The target is the MaoC family dehydratase N-terminal domain-containing protein of Calidifontibacillus erzurumensis.

Target sequence: MHYSSFIGKKTETVSIIIPRNIVREYAETVGLSLDIYTDVEKAREAGYPDLVLPATYPVLFWRYVKIPWLDLNLPLIHGKQSFSYNEPLVANQTYDCFIQLTDVSEKEKGNFLLQFLTHRLVITKNGDEAATATSVLILKNEKK

Starting nanobody, numbered sequentially along its chain: EVQLVESGGGLVQAGGSLRLSCVASGIGFGLFLFAWYRQPPGNERDWVATILFELTYYADSVKGRFTVSRDNAKNTLYLQMNSLEPEDTATYYCWDGFDIIWGQGTLVTVSS

The two are predicted to dock like this:
């Protein structure tokens, strides 16, 4: 696939709500025990309307978004991952999300062509950017 | 739609080893969180191990004995279980961080 022709393309925007029980379960599975991830009353005492999503959670928003230029069944290698927050994400709140392909680069290594695909996942609330997750995905293909 | 299918369970003597597999369809493995859970007979489901990117996490009861890994080319999550104890007897399930819909799982029975 010639991914460079899709640089700048954005997916359709989807609306997402993460249920409280999923946030709690995720926190357990990554070893987080802080009250804002697990105890609604403590989260509310800290000023949030519900449980706070752990900082790494936004990468899972990829599951909600259809990406016309990328087959997620490919054997993708996850390279660099970064997150940027303007505000914490909270359970049972409605967020809008889209993904944009922002860069494509290639590197030849022996008999292989490596393609580096940089995607930016953007999460908004009420039209304002709440958070982003930037992922570099790598495809390794044998050259002819 | 993502589907996860567990396999590799069986009867094993204490001190033995098994490797469980979870095959995913509908998504690639490289981006996402995947976890193993187990439900001992007559008990609640317990978290076992997680892989997220290059990071792995383990419940205290299995650290040093179990290893989670994945093969992105086969869309398969693995749980290597060594030094098995009768307390490891359970049905094992995998989870993809998205929905809490449990399949059949794969039964592991550890005899003394």
């Amino acid at each position: 696939m010639h991914y460079s022709s899709f640089i700048g393309k954005k997916t359709e925007t989807v609306s997402i709500i993460i249920p409280r029980n999923i946030v709690r379960e995720y926190a357990e599975t990554v070893g987080l025990s802080l009250d804002i991830y697990t105890d609604v009353e403590k989260a509310r005492e800290a000023g949030y309307p519900d449980l706070v999503l752990p900082a790494t959670y936004p990468v899972l928003f990829w599951r909600y978004v259809k990406i016309p230029w990328l087959d997620l069944n490919l054997p993708l290698i996850h390279g660099k991952q970064s997150f940027s927050y303007n505000e914490p994400l909270v359970a049972n709140q409605t967020y809008d999300c889209f993904i944009q392909l922002t860069d494509v680069s290639e590197k030849e290594k022996g008999n292989f062509l490596l393609q580096f695909l940089t995607h930016r996942l953007v999460i908004t609330k009420n039209g304002d950017e709440a958070a982003t997750a930037t992922s570099v995905l790598i495809l390794k293909n044998e050259k002819k | 739609e993502v589907q996860l299918v567990e396999s590799g369970g069986g009867l094993v003597q204490a001190g033995g080893s098994l490797r469980l597999s979870c095959v995913a369809s509908g998504i690639g493995f490289g981006l996402f969180l995947f976890a193993w859970y187990r439900q001992p007979p007559g008990n609640e489901r317990d978290w076992v191990a997680t892989i997220l990117f290059e990071l792995t996490y383990y419940a205290d009861s299995v650290k040093g004995r179990f290893t989670v890994s994945r093969d992105n080319a086969k869309n398969t999550l693995y749980l290597q279980m060594n030094s098995l104890e009768p307390e490891d007897t359970a049905t094992y399930y995998c989870w993809d961080g998205f929905d809490i819909i449990w399949g059949q799982g794969t039964l592991v029975t550890v005899s003394s």

All structures and binding changes here are a prediction model's estimates, computed rather than measured.

Under I27S and L33V, both in CDR1, the predicted affinity of this binder moves downward. In the starting design, I27 lies against target R63 and hydrogen-bonds through its backbone to N73, while L33 rests on target Y26. Both edits remove nonpolar surface, which may loosen this packing, but the variant cannot be placed reliably and neither edit can be blamed alone.

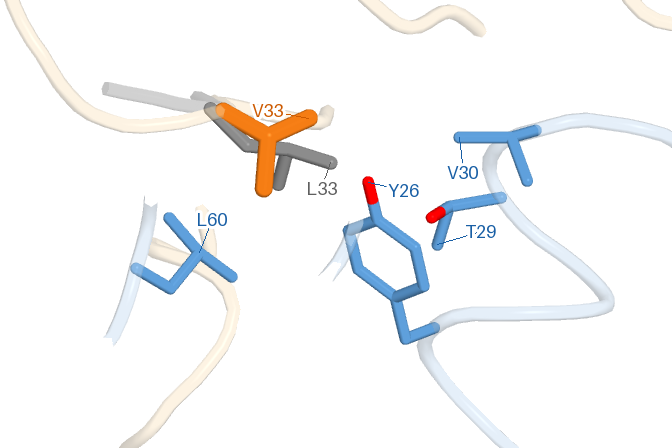
L33V near target Y26, T29, V30 and L60, with the old side chain gray, the new one orange and target residues blue. Here and below, any dashes link polar atoms that lie close in one sampled model; the discussion ignores those that don't recur across predictions.

The pair G28K and F53W is predicted to be detrimental to binding relative to the running best, still the starting design. G28 in CDR1 shares a backbone hydrogen bond with target L72, and F53 in CDR2 fits against target V59, H78 and Q81. Tryptophan may be too bulky there, though the variant has no dependable pose to show it.

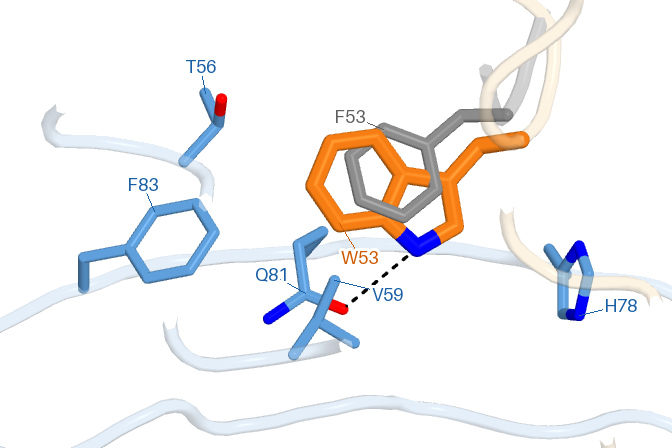
F53W among target T56, V59, H78, Q81 and F83.

Against the running best, F53V with Y57N is expected to lose heavily on binding. These edits remove the CDR2 rings that cover the target's V59 patch and V30, respectively. The model finds no convincing placement, plausibly because the smaller side chains leave both hydrophobic surfaces poorly covered.

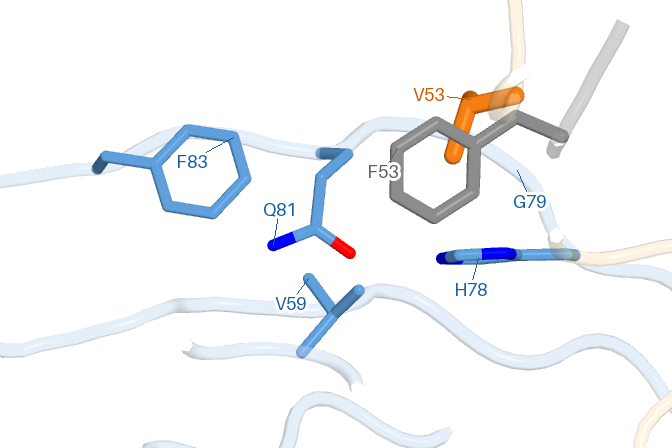
F53V among target V59, H78, G79, Q81 and F83.

Within the binder, the T50Q edit greatly decreases predicted affinity. T50 in CDR2 sits against target T29 and hydrogen-bonds to its backbone. Glutamine can also donate a hydrogen bond, but it is probably too long to do so at such close quarters. The variant's pose is uncertain.

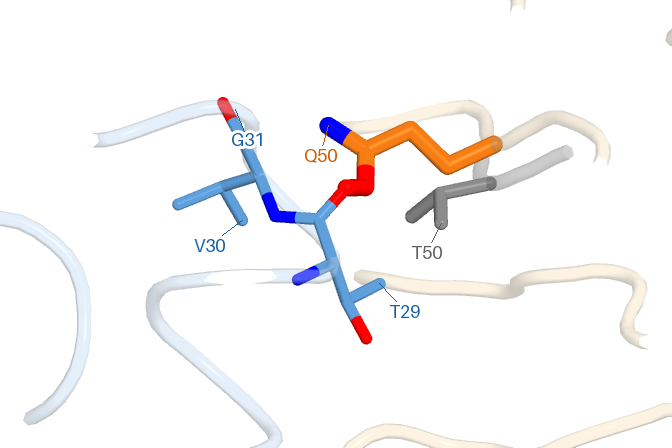
T50Q beside target T29, V30 and G31.

Computed for F53Q: weaker binding to the target. This trial isolates position 53, replacing the ring that meets target V59, H78 and Q81 with a flexible polar chain. No reliable pose emerges, but the loss suggests that this patch prefers a flat, nonpolar partner.

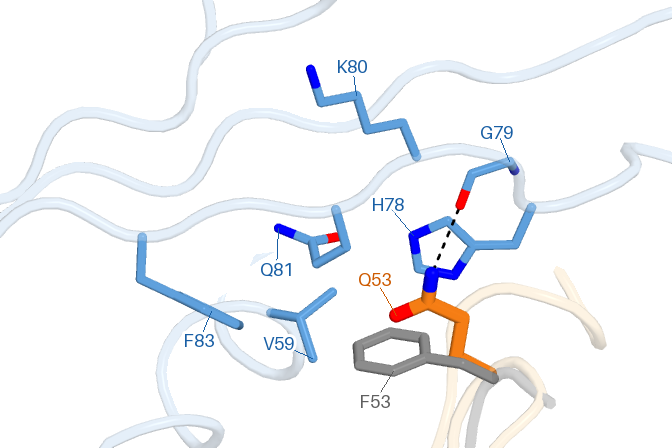
F53Q among target V59, H78, G79, K80, Q81 and F83.

Under G28R and F29Y in CDR1, modelled affinity moves sharply upward. Position 28 trades its backbone hydrogen bond with target L72 for packing against that residue. F29 has no persistent contact, whereas Y29 grazes target L76 and H78. In the framework, binder Y37 and W47 gain hydrogen bonds to target T29, and W47 reaches G31. Binder I27, L31 and Y37 give up packing on target R63, H78 and E25, respectively. The benefit may come from this wider resettling, and neither edit can take sole credit. Both are carried forward.

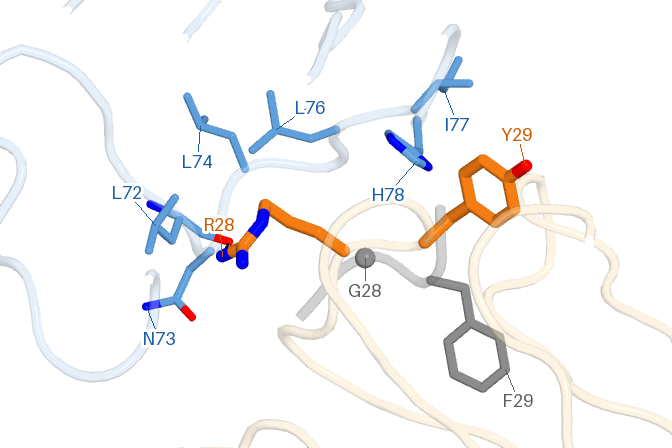
G28R and F29Y near target L72, N73, L76 and H78, with the old binder laid onto the new pose.

F98S is predicted to be strongly detrimental relative to the new running best. F98 in CDR3 lies against target W62 and R63, and its backbone hydrogen-bonds to R63. Serine keeps only some packing on R63, the binder shifts, and its W47 leaves target G31. The ring appears to brace the binder against this helix.

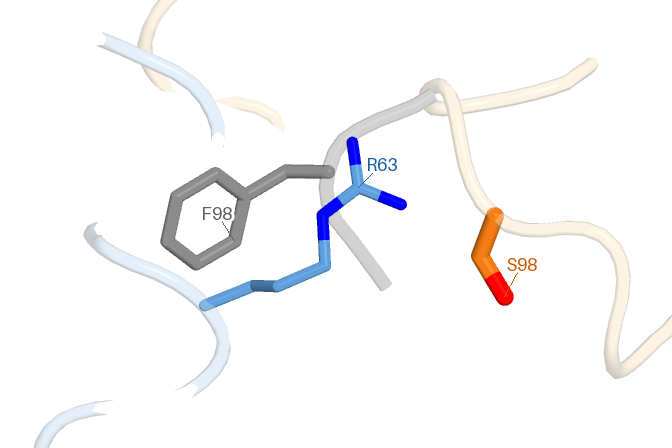
F98S beside target R63, with the old binder laid onto the new pose.

Against the running best, F32I wins on predicted binding. In the current pose, F32 in CDR1 has no lasting target contact, but isoleucine settles against target V59 and H78. Binder F98 also gains target L60. A compact, branched side chain seems to fit where the ring does not, and the edit is kept.

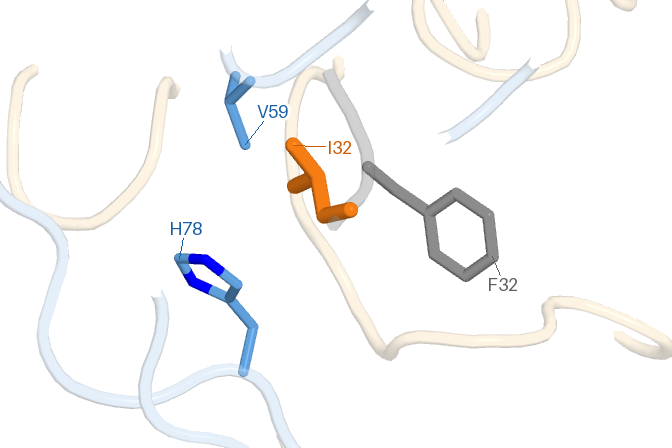
F32I beside target V59 and H78.

Within the binder, L52I and F98Y together greatly decrease computed affinity. L52 in CDR2 rests on target T56, while isoleucine only brushes Y26, T56 and V59. Y98 adds a hydrogen bond to the backbone of target R63 but loses L60, and the backbone bond between binder G30 and target L76 disappears. Even conservative edits can apparently cost more in fit than a new hydrogen bond returns, though their separate effects are unknown.

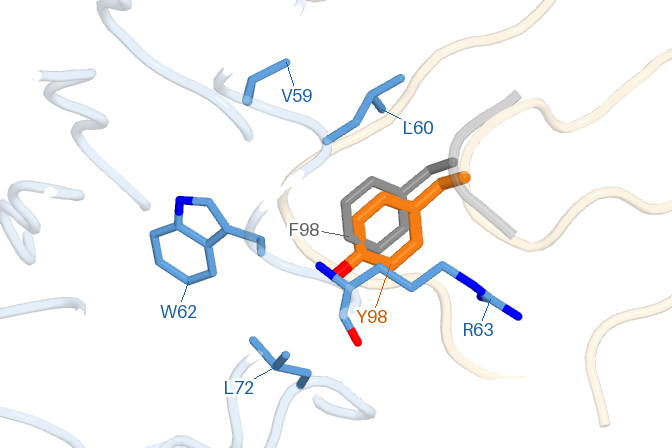
F98Y among target V59, L60, W62, R63 and L72.

Computed for G97L with F98K: much weaker binding. In CDR3, G97 only skims target L60, while F98 covers target L60, W62 and R63. The variant cannot be positioned with confidence. Lysine removes the ring and would put a positive charge near target R63, and leucine may add crowding.

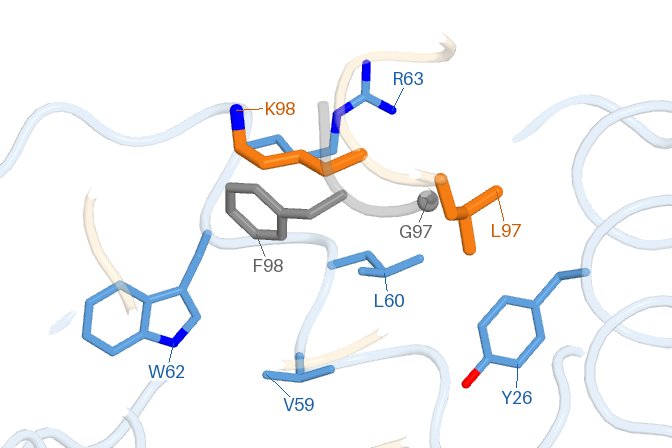
G97L and F98K near target Y26, V59, L60, W62 and R63, with the variant laid onto the earlier design's pose.

Under Y29W and F98L, predicted affinity falls steeply. In the running best, Y29 now nestles among target W62, L72, L76 and L137. Tryptophan keeps W62 and L137 but exchanges the others for H78. L98 retains only target L60, losing W62 and R63 along with the hydrogen bond. This again suggests a need for phenylalanine at 98, although Y29W may contribute.

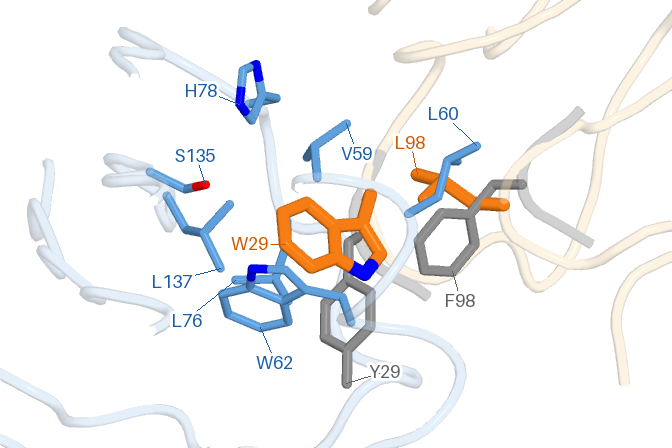
Y29W and F98L among target V59, L60, W62, L76, H78 and L137.

G97V is expected to be about neutral for binding relative to the running best. Glycine's glancing contact with target L60 gives way to a hydrogen bond from the valine backbone to target R63. This CDR3 position seems to tolerate a small side chain without profiting from it, and G97 stays.

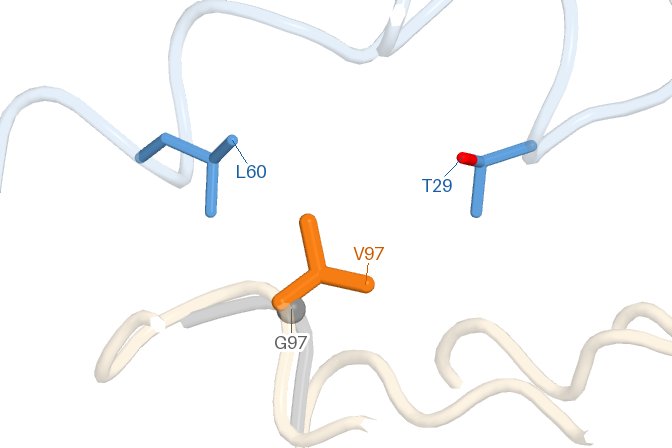
G97V near target T29 and L60.

Against the running best, Y57M with I100R is predicted to win on binding. Methionine preserves tyrosine's contact with target V30. In CDR3, I100 leans on target R63, whereas R100 lies along target I22 and forms a salt bridge with E25. Binder Y29 also gains target I67 and binder F53 gains target T56, although binder R28 comes close to the like charge of target R63. The salt bridge is a plausible reason for the gain, but the trial does not isolate it. Both edits are carried forward.

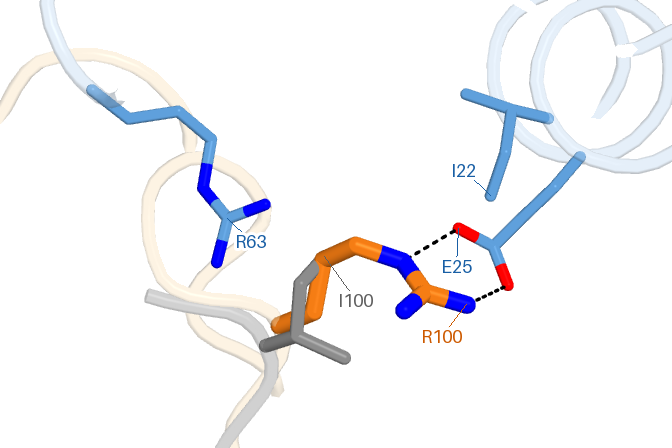
I100R near target I22, E25 and R63.

Within the binder, L31R and I32L leave modelled affinity essentially unaltered. In CDR1, position 31 goes from brushing target H78 to resting on P75, and L32 adds target L60 to the V59 and H78 already covered. Binder Y29 gains hydrogen bonds with target L72 and H78 but loses I67, while binder G30 and N72 release target L76 and I77. Gains and losses appear to cancel, and neither edit is kept.

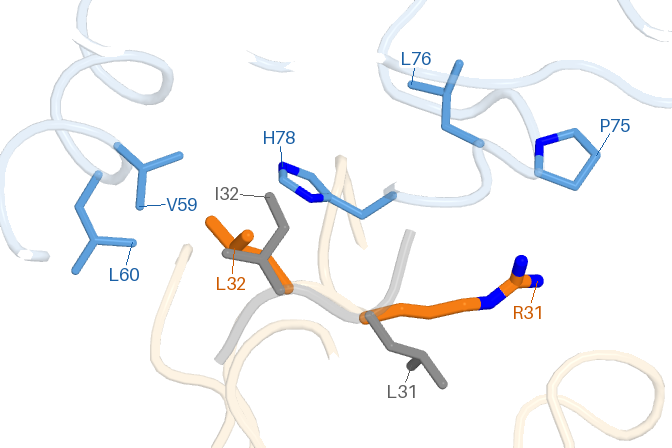
L31R and I32L among target V59, L60, P75, L76 and H78.

Computed for Y29I: roughly unaltered binding. Isoleucine keeps target W62 and L137, gives up I67 and L76, and makes a backbone hydrogen bond with L72. Nearby, binder G26 gains a hydrogen bond to target N73 as binder G30 loses its bond to target L76. An aromatic ring thus seems dispensable at 29 when another hydrophobic group stands in. The running best retains Y29.

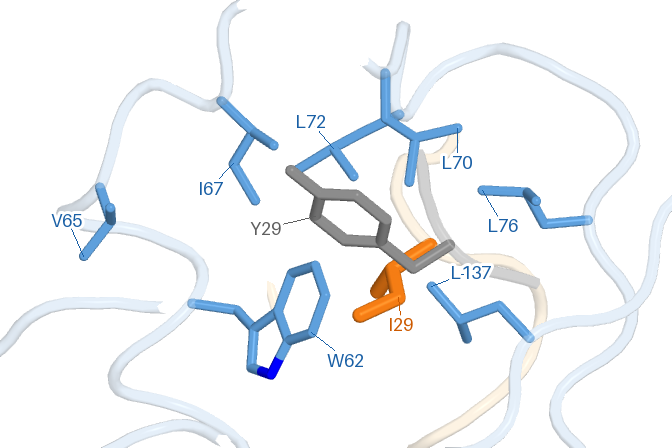
Y29I among target W62, I67, L72, L76 and L137.

Under Y29G and L52F, expected affinity moves far downward. G29 makes a backbone bond with target L72 but has no side chain to cover W62, I67, L76 and L137. F52 meets target Y26, V30 and V59 in place of T56, while binder I32 loses target V59 and binder F53 loses target T56. An emptied hydrophobic patch, displacement by the new ring, or both could account for the result.

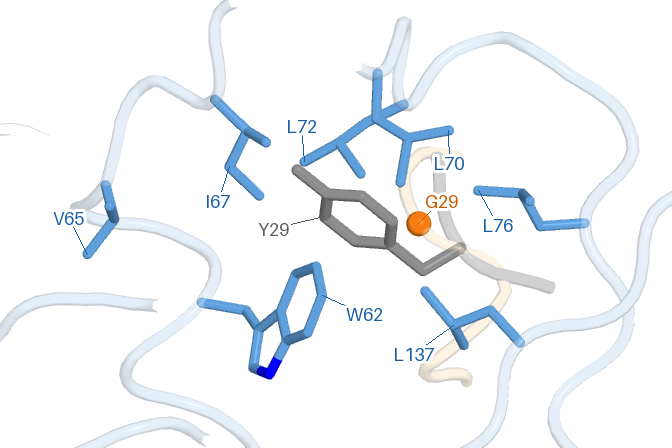
Y29G among target W62, I67, L72, L76 and L137.

T50F is predicted to be highly detrimental relative to the running best. Phenylalanine touches target V30 but gives up threonine's packing and hydrogen bond at T29. Binder Y37 also loses its bond to target T29, although binder W95 gains one, and binder M57 slips from target V30 to G31. Together with T50Q, this suggests that the site needs a small hydrogen-bond donor.

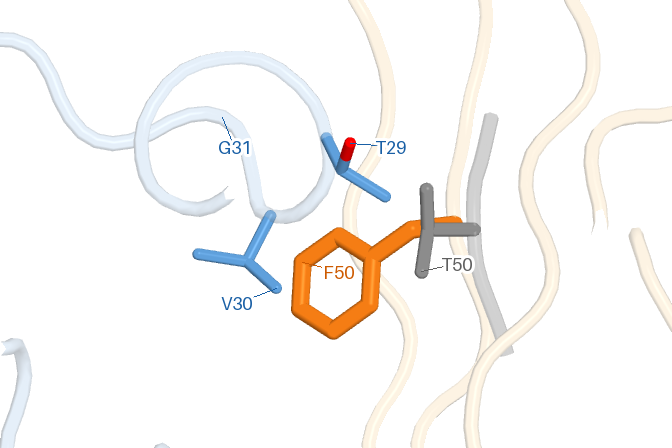
T50F beside target T29, V30 and G31.

Against the running best, A35H loses by a wide margin on computed binding. A35, at the end of CDR1, scarcely reaches target T29, whereas histidine presses against it. Binder Y37 and G30 lose their hydrogen bonds to target T29 and L76, and CDR1 rearranges, making new bonds to target N73. The added bulk probably disturbs a close fit around T29, and alanine stays.

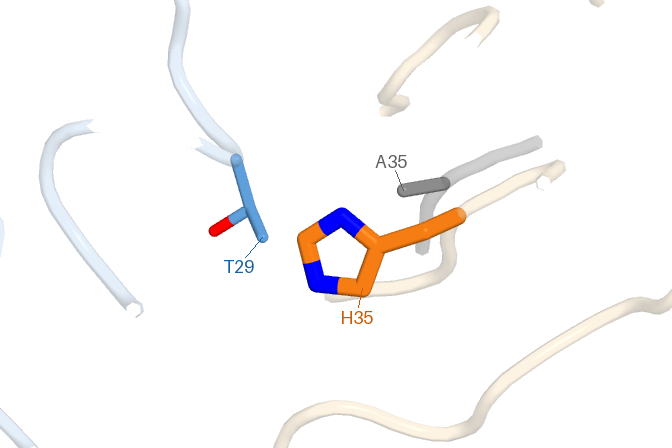
A35H beside target T29.

The overall best design carries G28R, F29Y, F32I, Y57M and I100R. It is predicted to bind far better than the start, with a confidently modelled interface.

Final sequence: EVQLVESGGGLVQAGGSLRLSCVASGIRYGLILFAWYRQPPGNERDWVATILFELTMYADSVKGRFTVSRDNAKNTLYLQMNSLEPEDTATYYCWDGFDRIWGQGTLVTVSS

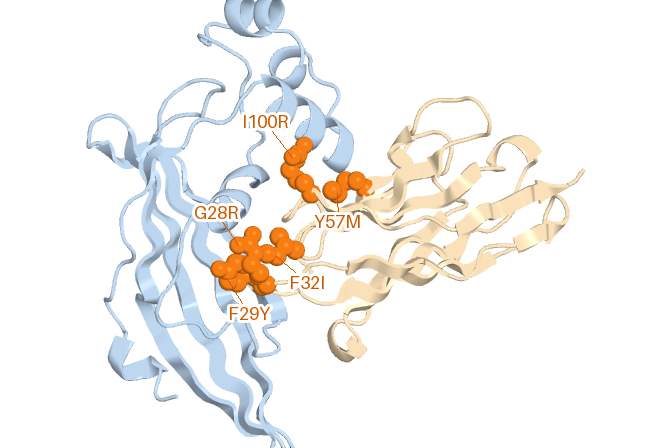
The whole final complex, with the target pale blue, the binder pale orange and the side chains that differ from the start as orange spheres.

The predictions favor a binder that covers this target's nonpolar surfaces with closely sized side chains. Phenylalanine at 98 suits target L60, W62 and R63, and phenylalanine at 53 suits target T56, V59, H78, Q81 and F83. Tyrosine or isoleucine at 29 serves the patch around target W62 and L137, with R28 alongside on target L72. An aliphatic residue at 32 fits target V59 and H78, while L52 and M57 cover target T56 and V30.

Along the helix bearing target T29, the predictions favor small residues at binder positions 35 and 50, with hydrogen bonds from Y37, W47 and T50. Arginine at 100, tested only alongside M57, complements target E25. They disfavor extra bulk at 35 or 50 and replacement of either F53 or F98, and they caution against stripping the side chain from 29 while enlarging 52.